Engineer: The target is FliT, the flagella biosynthesis chaperone for FliD, from Shewanella.
Target sequence: MVNEKQLDELNKELGILMDEILSLPVDDEKTEILVSNLQGMVSRRQNLLSMYLNEIKDKQLLNEQLLLSKKFEDTAKKIQQERQDLLSVLKKGKRQLNVYKSVDSNR
Starting nanobody: DVQLQESGGGLVQAGGSLRLSCAASGSTLSDDDVGWWRQAPGKEREFVARIISEKTTFLADSVKGRFTISIDSAENTLALQMNRLKPEDTAVYYCFAFQKRRYWGQGTQVTVSS

Modelled complex:
């Protein structure tokens, strides 16, 4: 059974993750992992919503969730494109790739 | 290009209210991810509020119940109504829009005195 509470929690987690990504500079070393997590969360939300669609009888609630899905997907696409544009610049040698290696400061 | 201009900051006593406004050009705010971030001296920039589709809002836990975010589609402005202000709300507040890339306003200072 699809749980309304599960959908609500996932919506909050997506919002928090998006806010965390947007609080960091585009070239922050954490962004790659956070963007990967975002992609997974959007996919998981879509699967959960697809299962829930057959159980939702309130058409206004259904429409609200579908609109939110589009906005989450649009925001995720913009974040992913932003990251891809950065990686293209780094591949051309304009910036050192040491940003990826700052996590490896464990001696 | 998107340009964002904040207004409405200032000095206010604790418990008071301020309304920040952000006028946008080059973008329709109701179509974008838009919101407010803030930065206190010596601290990292932190999320305050974001609005999606003029209807779905996200607020930082520290401001829930005190702040309200809204869009005026006719004027293409983003607003932050700040009530019951506390000294810890003292910061530079930045308007934010995410169209194809991130756009930030210049910031407006909010200072809450005890």
């Amino acid at each position: 059974m699809v749980n309304e509470k599960q959908l609500d929690e996932l919506n909050k987690e997506l919002g928090i993750l998006m806010d965390e990504i947007l609080s960091l500079p585009v070239d922050d070393e954490k962004t790659e992992i956070l963007v990967s997590n975002l992609q997974g969360m959007v996919s998981r939300r879509q699967n959960l919503l697809s299962m829930y669609l057959n159980e939702i009888k309130d058409k206004q609630l259904l429409n609200e969730q579908l609109l939110l899905s589009k906005k989450f997907e649009d925001t995720a696409k913009k974040i992913q494109q932003e990251r891809q544009d950065l990686l293209s610049v780094l591949k051309k040698g304009k910036r050192q790739l040491n940003v990826y290696k700052s996590v490896d400061s464990n001696r | 290009d998107v340009q964002l201009q904040e207004s409405g900051g200032g000095l206010v006593q604790a418990g008071g209210s301020l309304r920040l406004s952000c006028a946008a050009s080059g973008s329709t705010l109701s179509d974008d991810d838009v919101g407010w971030w803030r930065q206190a001296p010596g601290k990292e920039r932190e999320f305050v509020a974001r609005i999606i589709s003029e209807k779905t809002t996200f607020l930082a836990d520290s401001v829930k119940g005190r702040f309200t975010i809204s869009i005026d589609s006719a004027e293409n402005t983003l607003a932050l109504q700040m009530n019951r202000l506390k000294p810890e709300d003292t910061a530079v507040y930045y308007c934010f829009a995410f169209q194809k890339r991130r756009y930030w306003g210049q910031g407006t200072q909010v200072t809450v005195s005890s």
All structures here are computed, and so is every change in binding: these are predictions, not measurements.

Engineer: Counting residues sequentially along each chain, the first mutation is Asp32Asn, in the nanobody's CDR1. What does it do?

Analyst: It is predicted to be beneficial, by a plain margin, and the mutant becomes the incumbent. The contacts don't really say why, since neither Asp32 nor Asn32 holds a steady contact with the target. The target's Lys78 is the nearest residue of note. The mutation removes a negative charge and keeps a polar side chain of similar size.

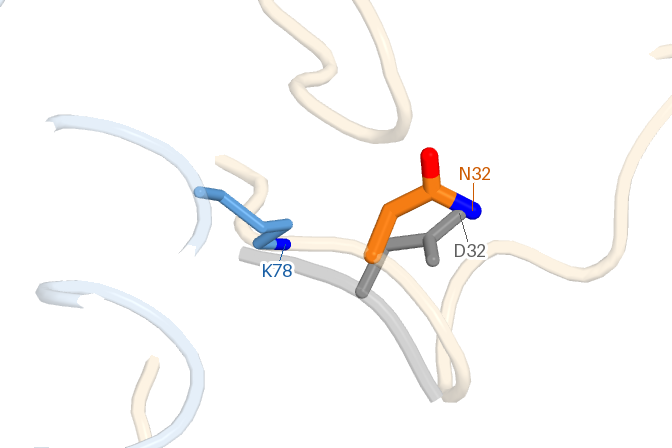
Asp32Asn in the binder's CDR1, with the old side chain in gray, the new one in orange and the target's Lys78 in blue. In every panel, a dashed line is a polar contact in that particular model; a bond that most other predictions lack is treated as absent in the text.

Engineer: Next is a double mutant, Arg50Asn/Phe96Leu. Residue 50 is in CDR2 and residue 96 in CDR3. How does the pair fare?

Analyst: It scores below the incumbent, so it is dropped. In the incumbent, the binder's Arg50 forms a salt bridge with the target's Asp19, while Phe96 sits against the target's Leu22. Asn50 still hydrogen-bonds to Asp19, and Leu96 still touches Leu22. New contacts appear too: the binder's Asp33 pairs with the target's Lys71, and Trp37 rests on Asp19. A likely reason for the drop is that neutral asparagine gives up the charge pairing with Asp19, but the two mutations came together and neither can be blamed alone.

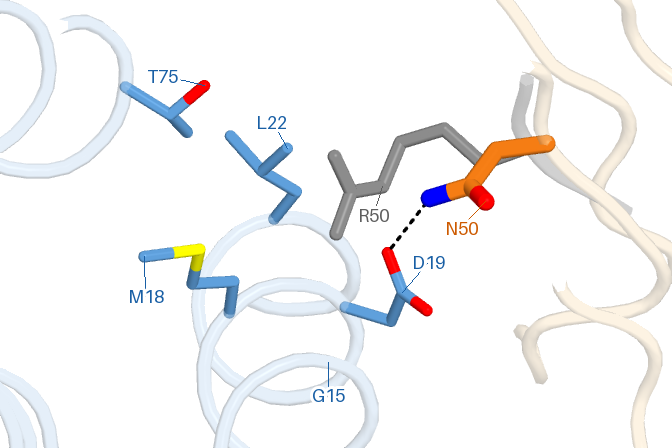
Arg50Asn, shown with the target's Gly15, Met18, Asp19, Leu22 and Thr75.

Engineer: What about Ser30Leu, in CDR1?

Analyst: Neutral; the incumbent stays. Ser30 only grazes the target's Lys71, and Leu30 does no more than that. The binder's Arg102 picks up a contact with the target's Val26, with no clear benefit. Extra greasy surface probably counts for little where there is so little target to cover.

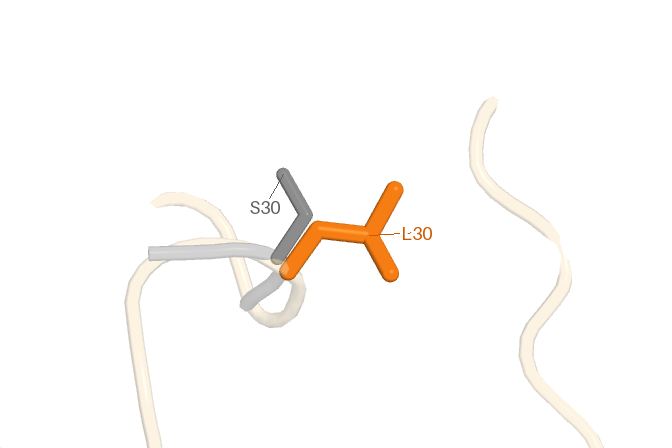
Ser30Leu in CDR1, where no target residue is close enough to be drawn.

Engineer: Then Lys55Arg in CDR2, one positive side chain for another.

Analyst: This mutant scores about level with the incumbent, which is kept. Lys55 has no steady contact in the incumbent's model, whereas Arg55 forms a salt bridge with the target's Glu64. That new pairing brings no predicted gain, perhaps because it lies where solvent competes for the charges.

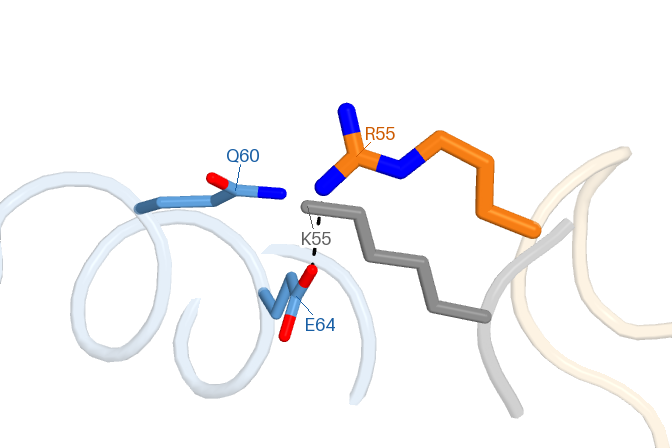
Lys55Arg, shown with the target's Gln60 and Glu64.

Engineer: Back to position 50, with a single mutation this time: Arg50Ala.

Analyst: Strongly deleterious, according to the prediction, and the incumbent stands. Arg50 had its salt bridge with the target's Asp19. With alanine there, the model no longer settles on a reliable way for the binder to sit, so there are no new contacts to read. Alanine is small and uncharged and can't answer Asp19, which probably explains much of the loss. Here the mutation is alone, so the effect belongs to position 50.

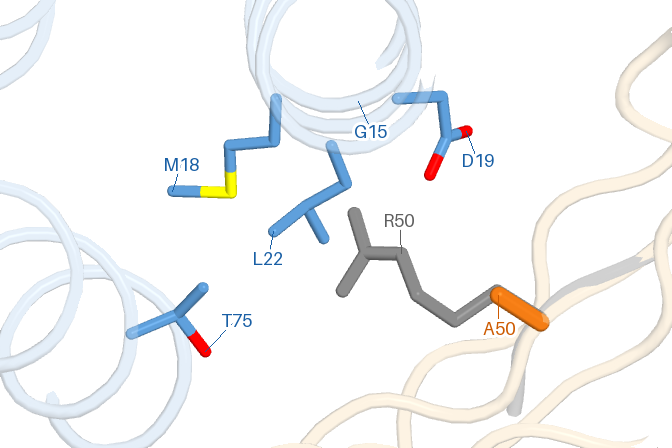
The Arg50Ala variant laid onto the earlier design's pose, with the target's Gly15, Met18, Asp19, Leu22 and Thr75.

Engineer: Phe58Arg is also in CDR2. It trades an aromatic ring for a long, charged side chain.

Analyst: The mutant is predicted to be beneficial, again plainly, and it becomes the new incumbent. Phe58 lay against the target's Gly15 and Phe72. Arg58 gives up Phe72 but keeps Gly15, reaches Ile16 and Asp19, and forms a salt bridge with Asp19. Elsewhere, the binder's Arg50 now also hydrogen-bonds to the backbone of Gly15, and Arg102 touches Val26. The gain probably comes from a second positive charge beside the acidic Asp19.

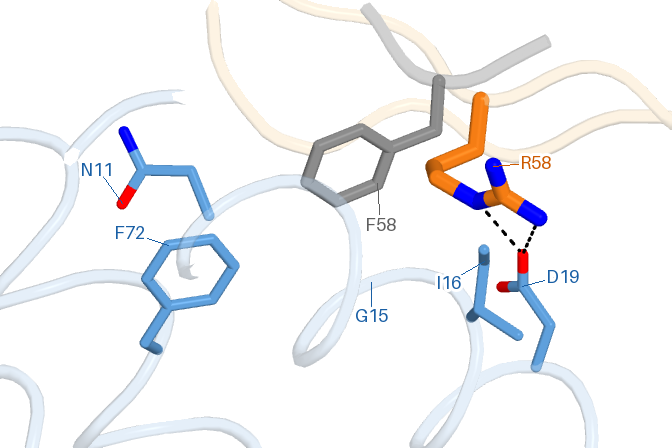
Phe58Arg, shown with the target's Asn11, Gly15, Ile16, Asp19 and Phe72.

Engineer: Now CDR3, with Phe98Leu.

Analyst: Predicted to be neutral, so the incumbent is unchanged. That is a little surprising from the contacts. Phe98 touches the target's Leu22, Lys78, Ile79 and Glu82, and its backbone hydrogen-bonds to Lys78. Leu98 keeps only the contact with Lys78. Two new hydrogen bonds may offset the loss: one from the binder's Arg58 to the backbone of Gly15, and one from Arg102's own backbone to Glu82.

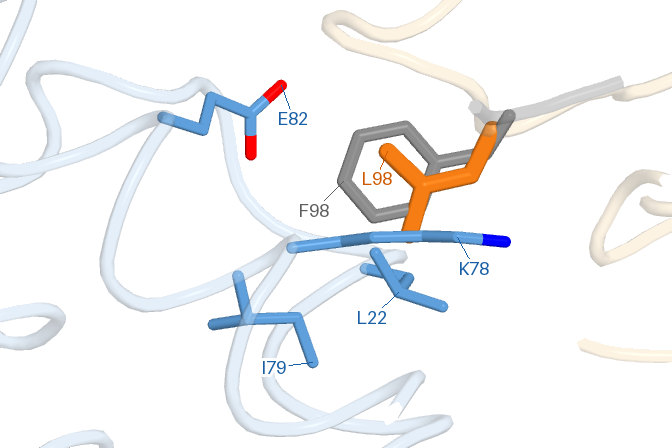
Phe98Leu, shown with the target's Leu22, Lys78, Ile79 and Glu82.

Engineer: Arg102Glu, also in CDR3, reverses a charge. What is the result?

Analyst: It falls far below the incumbent and is not carried forward. Arg102 does several jobs: it forms a salt bridge with the target's Glu82, hydrogen-bonds to the backbone of Leu22 and Leu24, and lies against Leu22, Val26 and Glu82. With Glu102, the prediction offers no dependable placement. The likely cause is simple: a negative side chain now faces the negative Glu82.

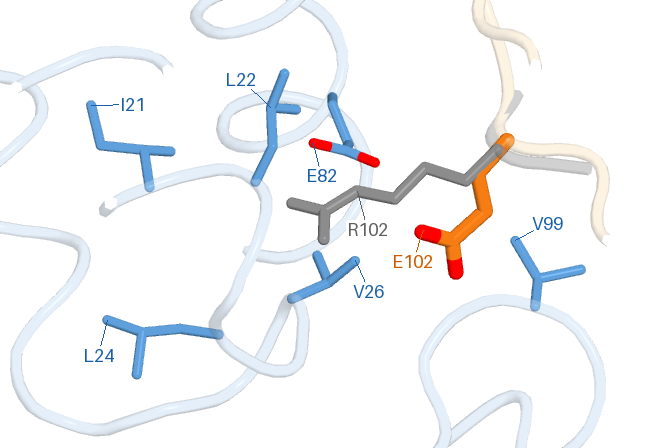
The Arg102Glu variant laid onto the earlier design's pose, with the target's Ile21, Leu22, Leu24, Val26, Glu82 and Val99.

Engineer: And Phe98Tyr/Arg102Asp, which changes both of those CDR3 positions at once?

Analyst: Strongly deleterious as well, and the incumbent remains. No trustworthy pose comes out, so the fate of Phe98's contacts and Arg102's salt bridge can't be traced. Asp102 brings the same charge reversal as Arg102Glu, which is probably enough to account for the drop. What Tyr98 would do alone is left open.

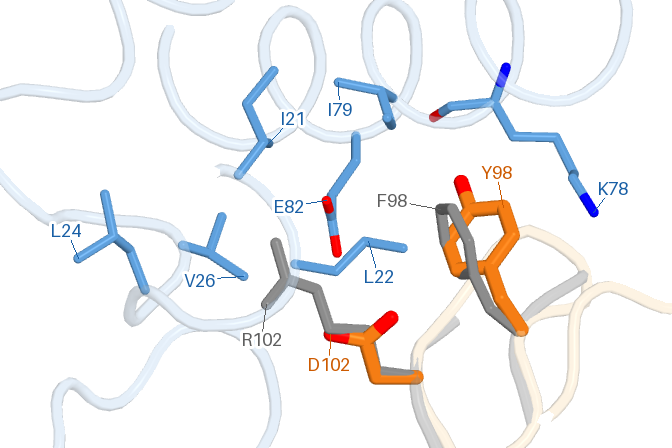
The Phe98Tyr/Arg102Asp variant laid onto the earlier design's pose, with the target's Ile21, Leu22, Leu24, Val26, Lys78, Ile79 and Glu82.

Engineer: Arg50Ile/Arg58Leu replaces both CDR2 arginines with greasy side chains. How does that score?

Analyst: Far below the incumbent, which is retained. Both arginines form salt bridges with the target's Asp19; Arg50 also bonds to Gly15's backbone, and Arg58 touches Gly15 and Ile16. The double mutant has no reliable modelled pose. Losing both positive charges near Asp19 is the probable reason. Arg50Ala was already severe alone, so this result can't tell us how much Leu58 adds.

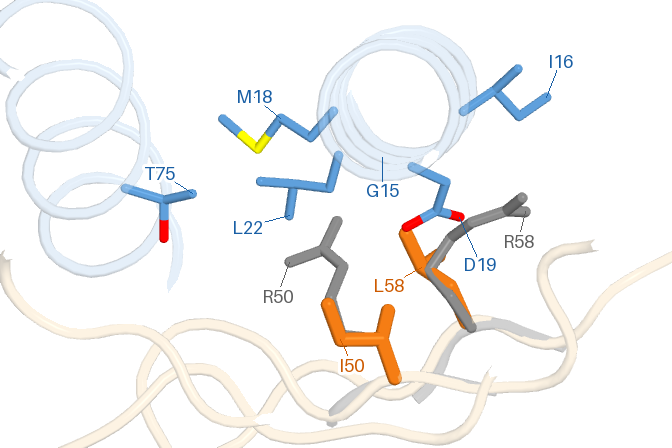
The Arg50Ile/Arg58Leu variant laid onto the earlier design's pose, with the target's Gly15, Ile16, Met18, Asp19, Leu22 and Thr75.

Engineer: Thr56Leu, still in CDR2?

Analyst: Neutral, and the incumbent holds. Thr56 makes only a marginal contact with the target's Leu68, while Leu56 settles firmly against it. Meanwhile, the binder's Arg102 loses its contact with Val26. The added hydrophobic contact looks sensible, but it seems to buy nothing overall.

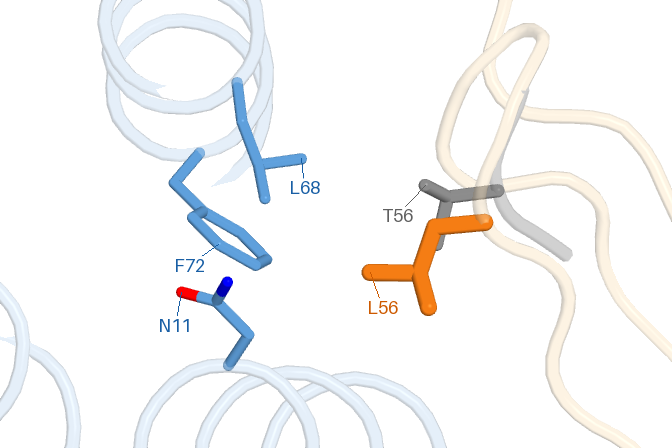
Thr56Leu, shown with the target's Asn11, Leu68 and Phe72.

Engineer: Position 98 again, now as Phe98His.

Analyst: This one is predicted to be deleterious, though not drastically, and the incumbent stays. Local contacts don't explain it. His98 keeps everything Phe98 had with the target's Leu22, Lys78, Ile79 and Glu82, including the backbone hydrogen bond to Lys78, and adds a hydrogen bond to Glu82. Farther off, the binder's Ile52 loses Phe72 and Lys55 loses its salt bridge with Glu64. One possible reason is that histidine is more polar than phenylalanine and suits the greasy part of this site less well.

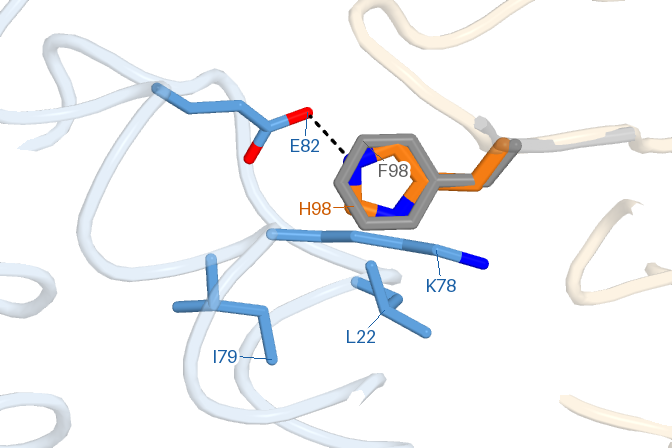
Phe98His, shown with the target's Leu22, Lys78, Ile79 and Glu82.

Engineer: Asn32Trp/Arg50Tyr joins a CDR1 mutation to a CDR2 one. What happens?

Analyst: The pair is strongly deleterious in the prediction, and the incumbent is kept. Asn32 has only slight contact with the target's Lys78, whereas Arg50 holds Asp19 and the backbone of Gly15. The model can't place the mutant with confidence. Tyrosine is large but uncharged, so the loss of Arg50's charge is the likelier cause, though Trp32 isn't tested separately.

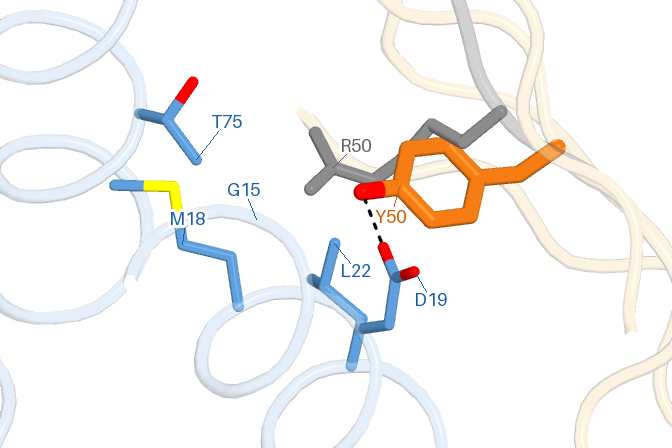
Arg50Tyr, shown with the target's Gly15, Met18, Asp19, Leu22 and Thr75.

Engineer: Lys55Asn takes the charge away from position 55.

Analyst: No real change is predicted, so the incumbent remains. Lys55's salt bridge with the target's Glu64 disappears, and Asn55 has no steady contact in its place. The binder's Ser53 gains a contact with Leu67. Together with Lys55Arg, this suggests that the pairing between position 55 and Glu64 is worth little.

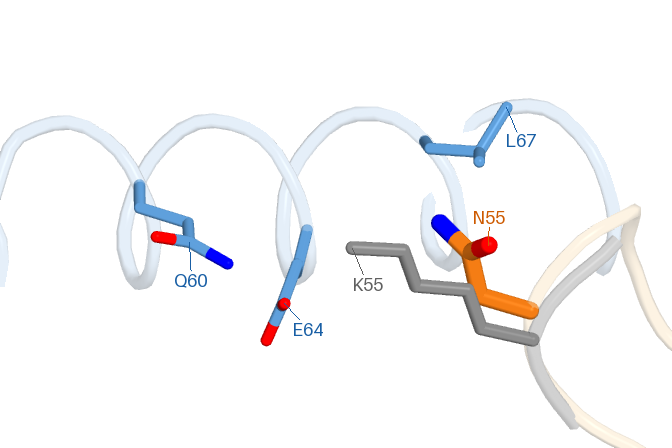
Lys55Asn, shown with the target's Gln60, Glu64 and Leu67.

Engineer: Asn32Ile/Ser53Thr alters CDR1 and CDR2 together. Where does it land?

Analyst: It scores plainly above the incumbent and takes its place. Ile32 has the same slight contact with the target's Lys78 that Asn32 had. More changes around position 53: Ser53 merely brushed Leu67, Leu68 and Lys71, while Thr53 hydrogen-bonds to Glu64 and lies against Leu67 and Leu68. The binder's Thr56 also bonds to Glu64, and Ile52 reaches Leu68. Lys55's salt bridge and Arg102's contact with Val26 are lost. The contacts point towards Thr53, whose extra methyl group may fill space better, but the two mutations aren't separated.

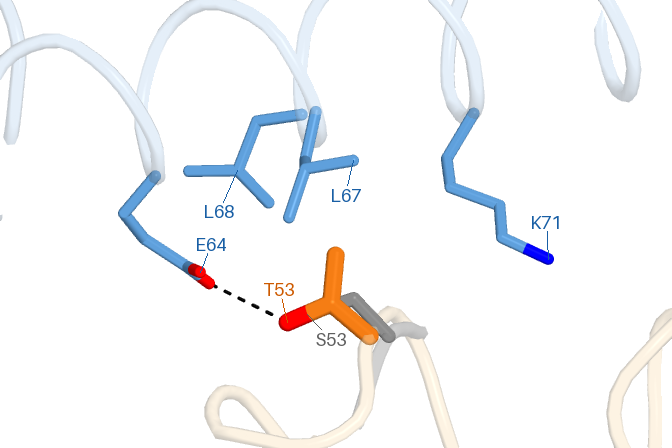
Ser53Thr, shown with the target's Glu64, Leu67, Leu68 and Lys71.

Engineer: Ile32Pro/Asp33Gln, two neighbours in CDR1?

Analyst: Deleterious by prediction, so the incumbent is unchanged. Asp33 hydrogen-bonds to the target's Thr75 and forms a salt bridge with Lys78. Gln33 keeps Thr75 but, being neutral, loses the salt bridge. Pro32 has no steady contact. In CDR2, the hydrogen bonds from Thr53 and Thr56 to Glu64 vanish, while Thr53 touches Lys71. The lost charge pairing is a plausible reason, but proline may contribute too.

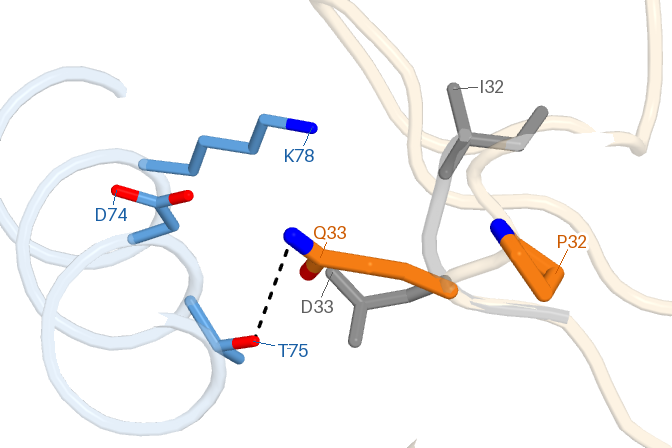
Ile32Pro/Asp33Gln, shown with the target's Asp74, Thr75 and Lys78.

Engineer: Which design is best overall, then?

Analyst: The Asn32Ile/Ser53Thr mutant. Relative to the start it carries Asp32Ile, Ser53Thr and Phe58Arg, and it is predicted to score far above it, with a confidently modelled interface.
Best design: DVQLQESGGGLVQAGGSLRLSCAASGSTLSDIDVGWWRQAPGKEREFVARIITEKTTRLADSVKGRFTISIDSAENTLALQMNRLKPEDTAVYYCFAFQKRRYWGQGTQVTVSS

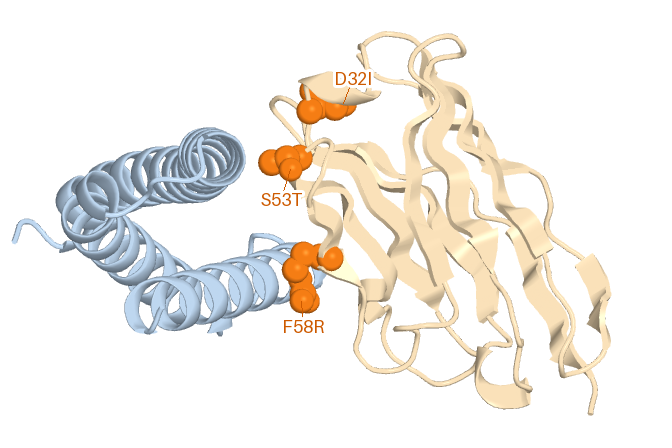
The whole final complex, with the target in pale blue, the binder in pale orange and the side chains that differ from the start as orange spheres.

Engineer: What does this target want from a binder?

Analyst: Above all, the predictions favor charges that match its own. Binder position 50 should stay arginine, facing the target's Asp19: alanine alone is strongly deleterious, and every other replacement tried there scores below too, though always with a partner mutation. Arginine at 58 adds a second partner for Asp19 and is favored over phenylalanine. Position 102 needs its positive charge near Glu82, so acidic residues should be avoided there. Aspartate at 33 appears useful opposite Lys78, but its replacement was only tried beside a proline.

Position 98, near Leu22 and Ile79, favors a hydrophobic side chain: phenylalanine and leucine score alike, and histidine scores below. At 53, threonine looks promising for Glu64, Leu67 and Leu68, though its gain is shared with Ile32. Position 32 has slight contact at most, yet replacing its original aspartate with asparagine helps for reasons the contacts don't show.

Positions 30, 55 and 56 tolerate the changes tried, so they offer freedom more than predicted affinity. A new contact is not a gain in itself: Arg55 and Leu56 each add one and score no better.